# Design review of a nanobody against an Actinomycetota toxin

The target was a toxin from Actinomycetota, possibly a single domain of it: MAIEWATSADKHGIDRDDALHAIENAVYVEQEFDEPRVPGHSKPWLFIGPPRTLGGPLLEVMVEIVPPRGMVVFHVMQARQKHLDRMKDQP

The starting nanobody, numbered sequentially along its chain: EVQLVESGGGLVQPGRSLTLSCAASGFTFHFLLTGWYRQAPGKQRELVAAILARFAYQADSVKGRFTISRDNAKNSIYLQMNSLRPEDTALYYCAAGSSRSGRWYWGQGTQVTVSS

Predicted complex (target, then binder):
Amino acid sequence: MAIEWATSADKHGIDRDDALHAIENAVYVEQEFDEPRVPGHSKPWLFIGPPRTLGGPLLEVMVEIVPPRGMVVFHVMQARQKHLDRMKDQP
Amino acid sequence: EVQLVESGGGLVQPGRSLTLSCAASGFTFHFLLTGWYRQAPGKQRELVAAILARFAYQADSVKGRFTISRDNAKNSIYLQMNSLRPEDTALYYCAAGSSRSGRWYWGQGTQVTVSS
């Protein structure tokens, strides 16, 4: 089991390669930032990072890190202000 | 062919430290997710620590005691285990996941035994 993609990750039409680029080049990460999306699963991580296109808008990518699967990407879209505001609150 | 080889396990007294190493071969691209899992007899395999991209995670049971790190030049990941306890006794596995192949690679495991 490596990286899985929930159907919800495709909802906003963001290319998976841009989502992976955003994770790899994230400018902000918050572990366990919200309640589990499914009872019994781990709390998700939030990544905020750029797409492959220089100057493109930041993306928000949400993943769940759960043994034994490793990682499920379940949400990808252009970063919303409510999550960009979290970057101001980090130490 | 991708291979993961763990080393550094052994028998140690409670309170002591060990460093586990995992060397990857046959793959020169950075793994998106790398980590350490452990399995004690009669227990389910559990994630101990991981690096997702460049960000580290440690399970609650080992926070403050275990540190994961990665050396891309040596194509290796490490688990520094401090303040070891008998409940840390397990077979420790290195694991890595590639976004491109959807494949998850496991090492053979290295035994850690914490006992008086």

All structures and binding effects described here were predicted by computation, and none was measured in an experiment.

## CDR2 and CDR3 at the target's aromatic patch and N-terminus

Relative to the starting design, F55L+S99D weakened the predicted association with the target. Binder F55 in CDR2 had rested against target A26, V29 and F47, while S99 in CDR3 had only grazed target I3 and L20. The variant could not be placed reliably. Losing the aromatic ring or adding a charge near hydrophobic residues could each have been responsible, and the starting design remained the parent, the best design so far.

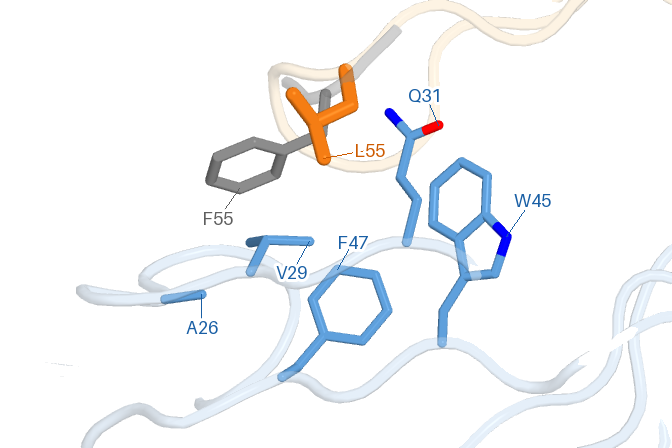
F55L beside target A26, V29, W45 and F47, with the old side chain gray, the new one orange and target residues blue. Each close-up shows one of several predicted models, with close polar atoms joined by dashes; the text counts only contacts that most of the models share.

The modeled complex suggested that W104E tightened binding compared with the parent. The CDR3 tryptophan had lain against target M1 and A2; glutamate kept contact with M1 and added a hydrogen bond to its backbone, which may explain the gain. In CDR1, L32 picked up target L20, and L33 moved from target G70 to M1 and I3. W104E was carried forward.

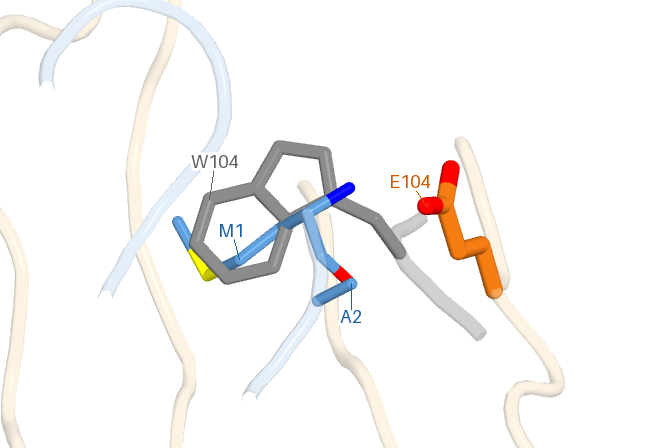
W104E beside target M1 and A2.

The R100G+E104Y variant was predicted to bind worse than the parent. It removed two polar CDR3 interactions, the salt bridge from R100 to target D17 and the glutamate's hydrogen bond to target M1, and glycine may also have loosened the loop. No dependable pose emerged to help separate these effects, and neither edit was kept.

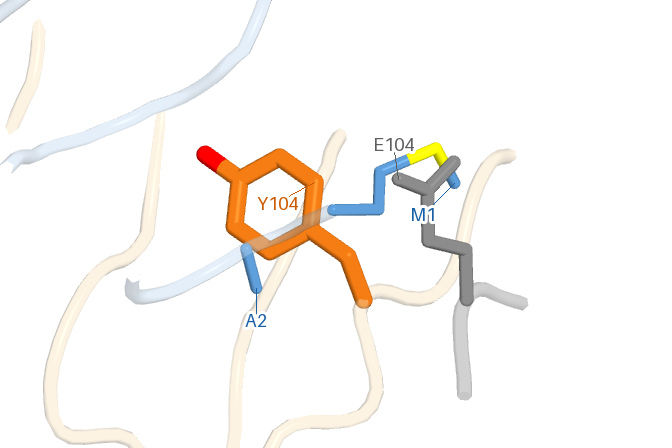
E104Y beside target M1 and A2.

F55Y+A56P appeared to improve predicted binding, and this variant became the parent. Binder Y55 retained target V29 and F47 and exchanged A26 for W45, bringing its ring against both aromatic residues. Proline at 56, like alanine, only brushed target Q31 and W45. Better aromatic packing and a stiffer CDR2 were both plausible explanations, but neither edit was tested alone.

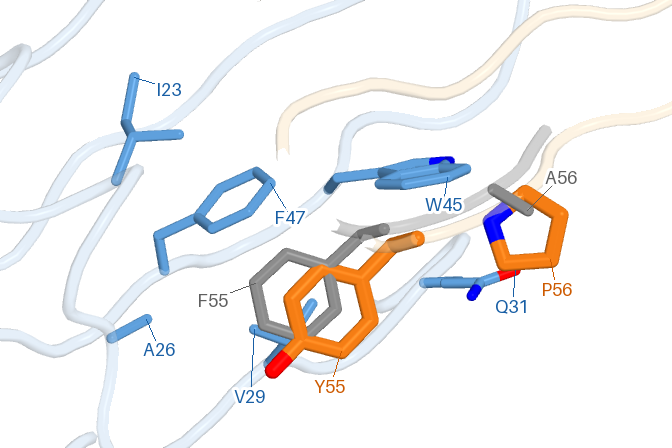
F55Y+A56P among target residues including V29, Q31, W45 and F47.

Relative to the parent, G97Y strengthened the computed association. Glycine at this CDR3 position had scarcely reached target M1, whereas tyrosine packed against target I3, probably covering hydrophobic surface that glycine could not. Binder W106 also gained contact with target M1, while E104 lost target A2. The edit was retained.

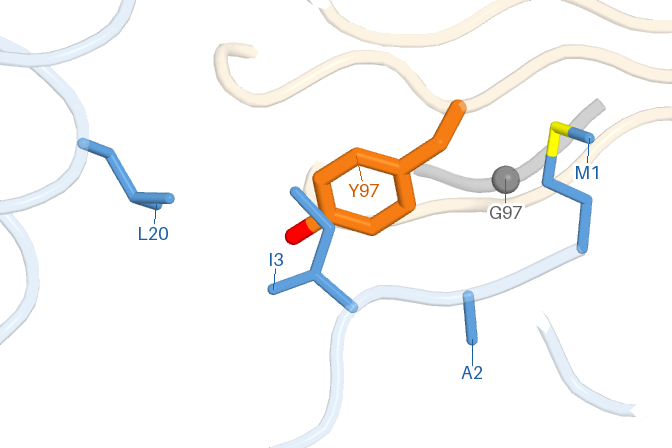
G97Y with target M1, A2, I3 and L20.

## CDR1 and CDR2 on the hydrophobic face

Modeling suggested that L52E greatly loosened binding, so the parent stood. Binder L52 had sat among target I23, W45, F47 and M71, and the glutamate variant found no convincing pose. Burying a carboxylate there would probably strip away its water without offering a compensating charge.

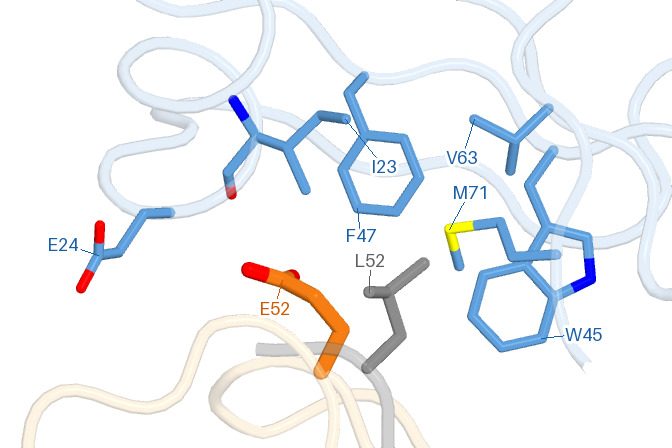
L52E amid target residues including I23, W45, F47 and M71.

For the Y57W variant, predicted binding was about the same as the parent's. The larger CDR2 ring kept target W45 and I65 and extended to P67, while framework Y37 gained target P68. These additional contacts brought no clear benefit, and the variant was not adopted.

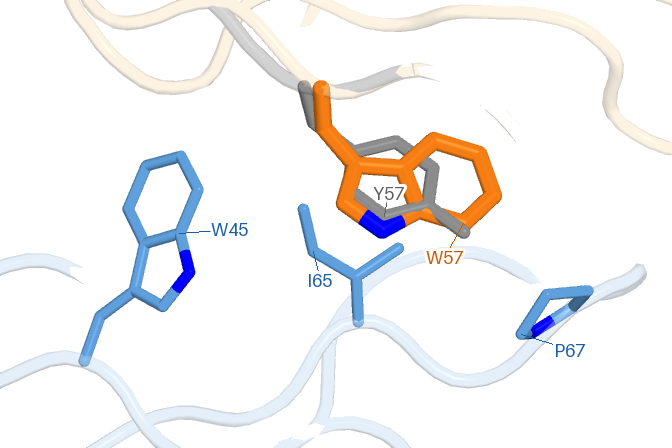
Y57W beside target W45, I65 and P67.

L52R+Y57L appeared to impair modeled binding severely and was dropped. The variant had no reliable pose. Arginine replaced the leucine seated among target I23, W45, F47 and M71, and position 57 lost the ring that had met target W45 and I65. Together with L52E, this suggested that position 52 tolerated neither charge, although Y57L may have contributed.

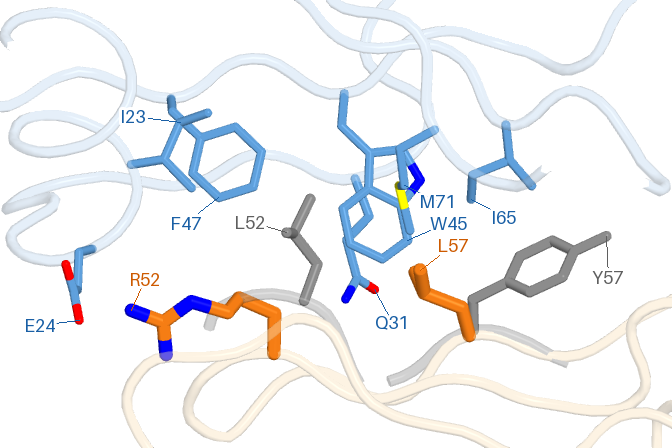
L52R+Y57L laid onto the parent's pose, near target I23, W45, F47, I65 and M71.

Compared with the parent, L32I+L33I weakened the predicted association and was not kept. Binder residue 32 retained target L20 and E24 but traded I3 for I23; residue 33 added target I3 to M1 and M71. Elsewhere, L52 lost target I23 and W106 lost target M1. Isoleucine branches closer to the backbone than leucine, so the altered CDR1 shape may have disturbed neighboring packing.

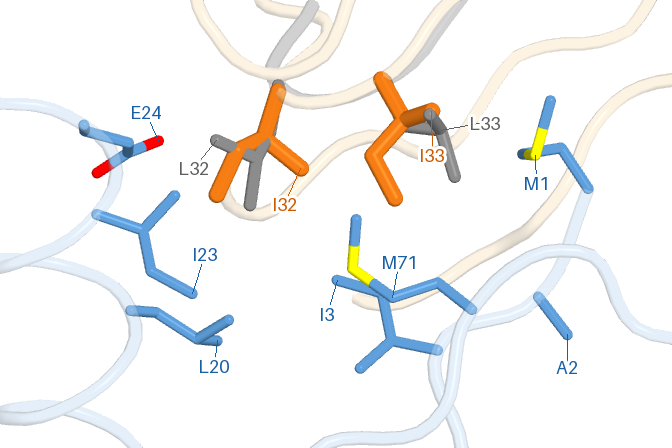
L32I+L33I with target residues including M1, I3, L20, I23, E24 and M71.

The modeled complex indicated that L52I+Y57W tightened binding, and both edits were carried forward. Binder I52 kept target W45, F47 and M71 while exchanging I23 for I65, and W57 lay against target W45 and I65. Binder L33, A50 and E104 gained target I3, M1 and A2, respectively, although W106 lost target M1. Since Y57W alone had changed little, the gain probably came from isoleucine's fit, by itself or together with the tryptophan.

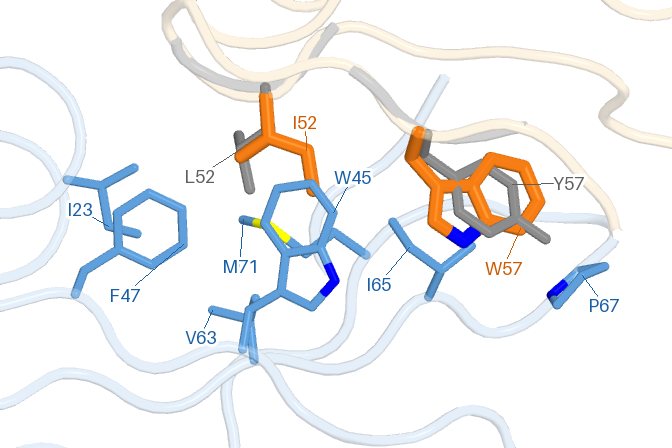
L52I+Y57W among target residues including W45, F47, I65 and M71.

## The framework and loops around the target's N-terminus

The W57M+A95L variant was expected to bind worse, and the parent was retained. Binder M57 still met target W45 and I65 and added M71, while residue 95 in CDR3 shifted from target M1 to A2. Binder L33 and Y37 both lost target M1, and Y37 lost its hydrogen bond to the target P68 backbone, though framework Q44 and E46 now reached that proline. Leucine may have crowded the target's N-terminus, but losing the ring at 57 could also have mattered.

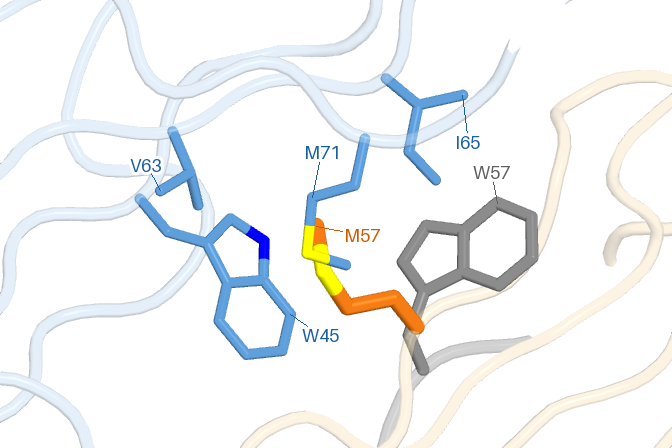
W57M beside target W45, V63, I65 and M71.

L33I alone appeared to impair predicted binding and was set aside. Both side chains contacted target M1, I3 and M71, so the difference seemed to lie in their surroundings. Binder Y37 lost its hydrogen bond to target P68, A50 lost target M1, and I52 lost target F47. Framework L47 gained packing with target M1 and a backbone hydrogen bond with target P68, apparently too little to compensate.

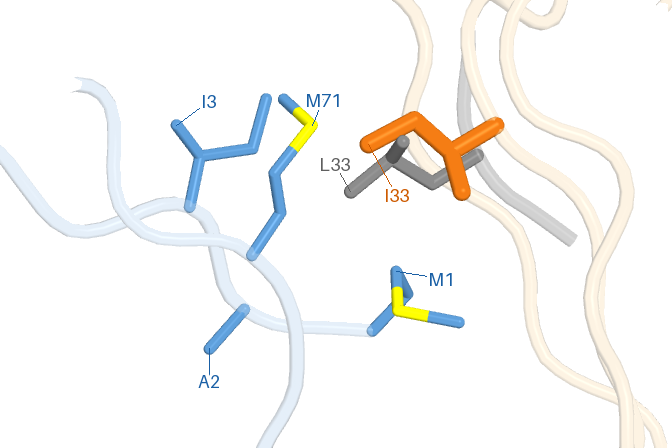
L33I with target M1, A2, I3 and M71.

Relative to the parent, S99T+E104K left the computed association about the same and was not adopted. Binder residue 99 exchanged a hydrogen bond to target E24 for packing against target L20. Binder E104 had hydrogen-bonded to target M1 and formed a salt bridge with target R69, whereas lysine only skimmed target M1 and A2. Tolerance of this charge reversal suggested that the glutamate's particular bonds were dispensable here, and that the earlier W104E gain may have owed something to removing tryptophan.

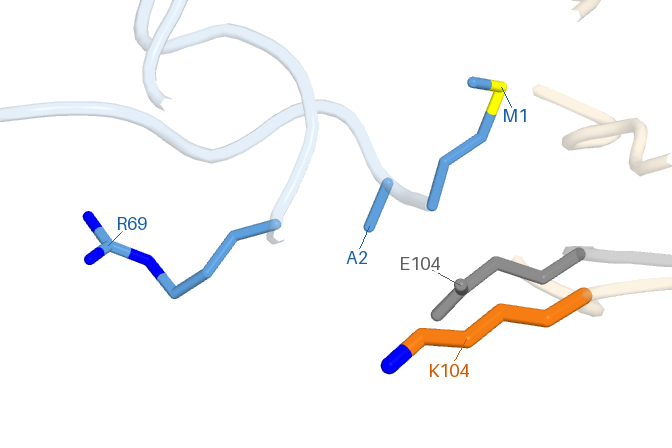
E104K near target M1, A2 and R69.

The model suggested that S99T by itself did not appreciably change binding. Threonine again gave up the hydrogen bond to target E24 and leaned against target L20, apparently an even trade. This made it unlikely that S99T had masked a large penalty from E104K. Serine stayed in the parent.

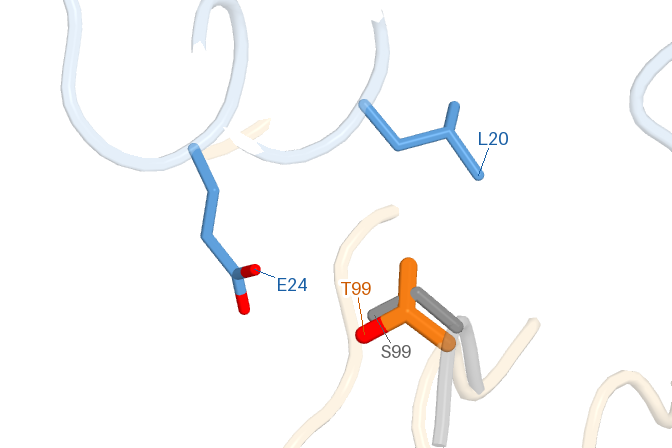
S99T beside target L20 and E24.

For the L33E variant, the prediction was far worse binding, and it was discarded. Glutamate touched target M1 and hydrogen-bonded to its backbone, but lost leucine's contacts with target I3 and M71. As with L33I, binder Y37, A50 and I52 also lost interactions. The new hydrogen bond probably could not repay the cost of putting a charge into this hydrophobic spot.

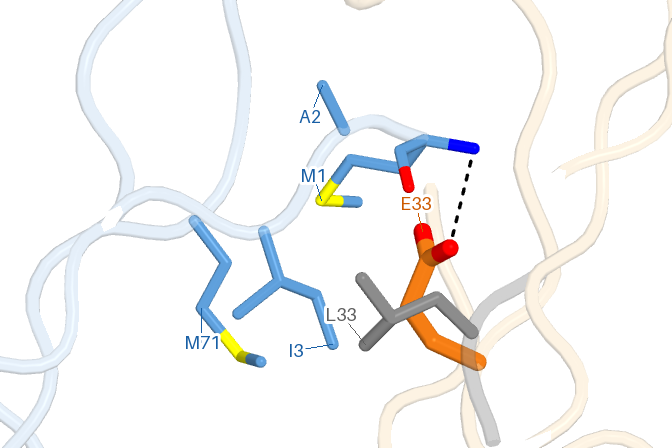
L33E with target M1, A2, I3 and M71.

## CDR1 and CDR2 along the target's helix and adjoining strand

T34A+A53V appeared to improve modeled binding, and the pair entered the parent. Binder residue 34 made only marginal contact with target M1 before and after. Valine at 53 met target I23 as alanine had, but offered more hydrophobic surface. Binder L32 gained target I3 as L33 lost it, and framework L47 gained target M1 and P67. Fuller packing at 53 or a resettled CDR1 could have helped; the edits were not tested separately.

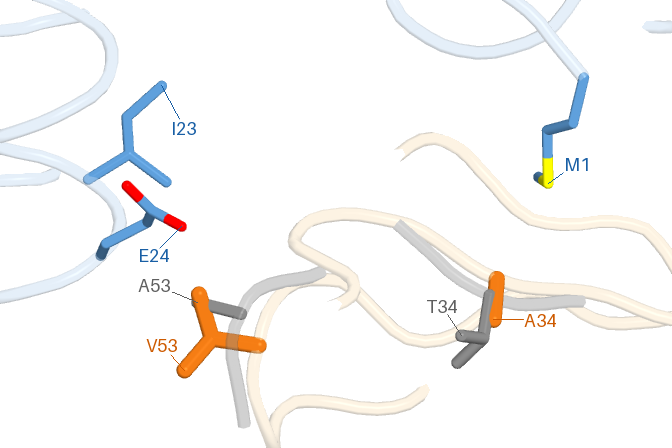
T34A+A53V with target M1, I23 and E24.

Against the parent, H30P left the predicted association essentially unaltered and was not retained. Neither histidine nor proline at this CDR1 position made persistent contact with the target, which was consistent with the lack of effect.

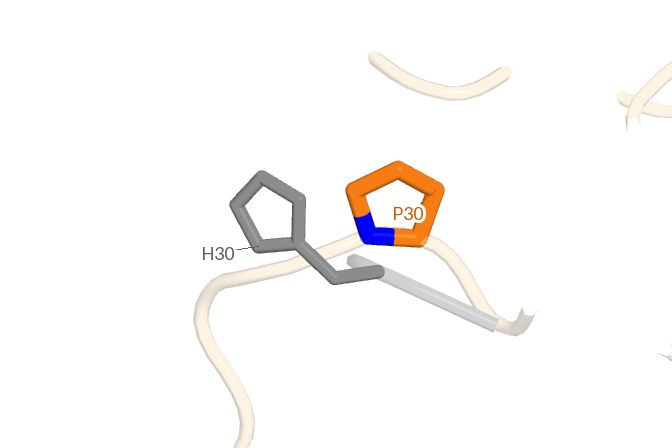
H30P, with no target residue close enough to be drawn.

The modeled complex suggested that Y55V+E104L loosened binding sharply, so the parent stood. Binder V55 still touched target V29 and W45 and added Q31, but lacked tyrosine's broad ring. Binder L104 kept target M1 while losing the backbone hydrogen bond and the contact with target A2. Framework Y37 also switched a hydrogen bond from the backbone of target R69 to that of M1. Either edit could have driven the loss.

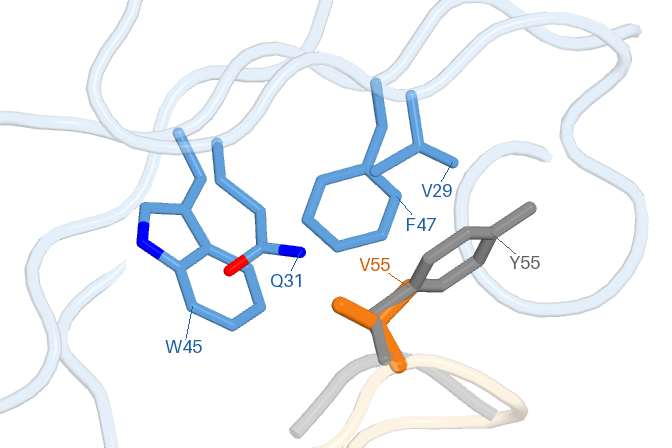
Y55V beside target V29, Q31, W45 and F47.

## The whole interface

The best design carried T34A+L52I+A53V+F55Y+A56P+Y57W+G97Y+W104E. It was predicted to bind far better than the starting nanobody, with a confidently modeled interface.

Its sequence: EVQLVESGGGLVQPGRSLTLSCAASGFTFHFLLAGWYRQAPGKQRELVAAIIVRYPWQADSVKGRFTISRDNAKNSIYLQMNSLRPEDTALYYCAAYSSRSGREYWGQGTQVTVSS

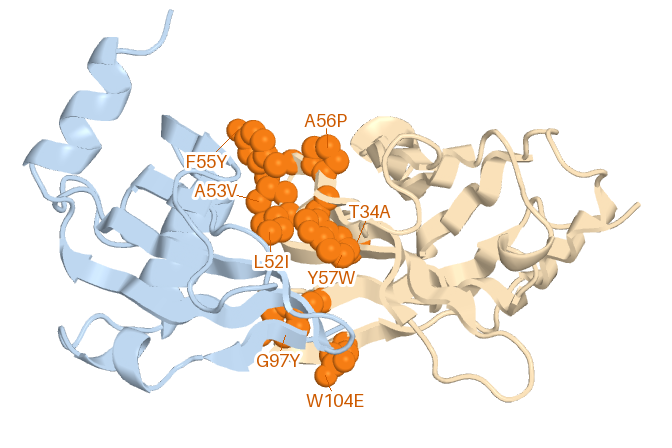
The final complex, with the target pale blue, the binder pale orange and side chains that differ from the start as orange spheres.

The predictions favored a hydrophobic CDR2: isoleucine at 52 against target W45, F47, I65 and M71, valine at 53 against target I23, and aromatic rings at 55 and 57 around target W45. The support for V53, P56, A34 and the need for those rings came only from paired edits. In CDR1, the predictions favored keeping L33 against target M1 and, less certainly, L32 against target I3, L20 and E24.

Around the target's N-terminus, they favored tyrosine at 97 against target I3, with A95 left small beside target M1 and framework Y37, never edited, hydrogen-bonding to the backbone of target P68 and R69. Binder position 104 seemed to suit a polar side chain of either charge, position 99 accepted serine or threonine, and position 30 tolerated proline.

The predictions argued most strongly against charged side chains at binder positions 33 and 52. They also disfavored isoleucine at 33 and, more tentatively, aliphatic replacements for the rings at 55 and 57 or a bulky hydrophobic residue at 104.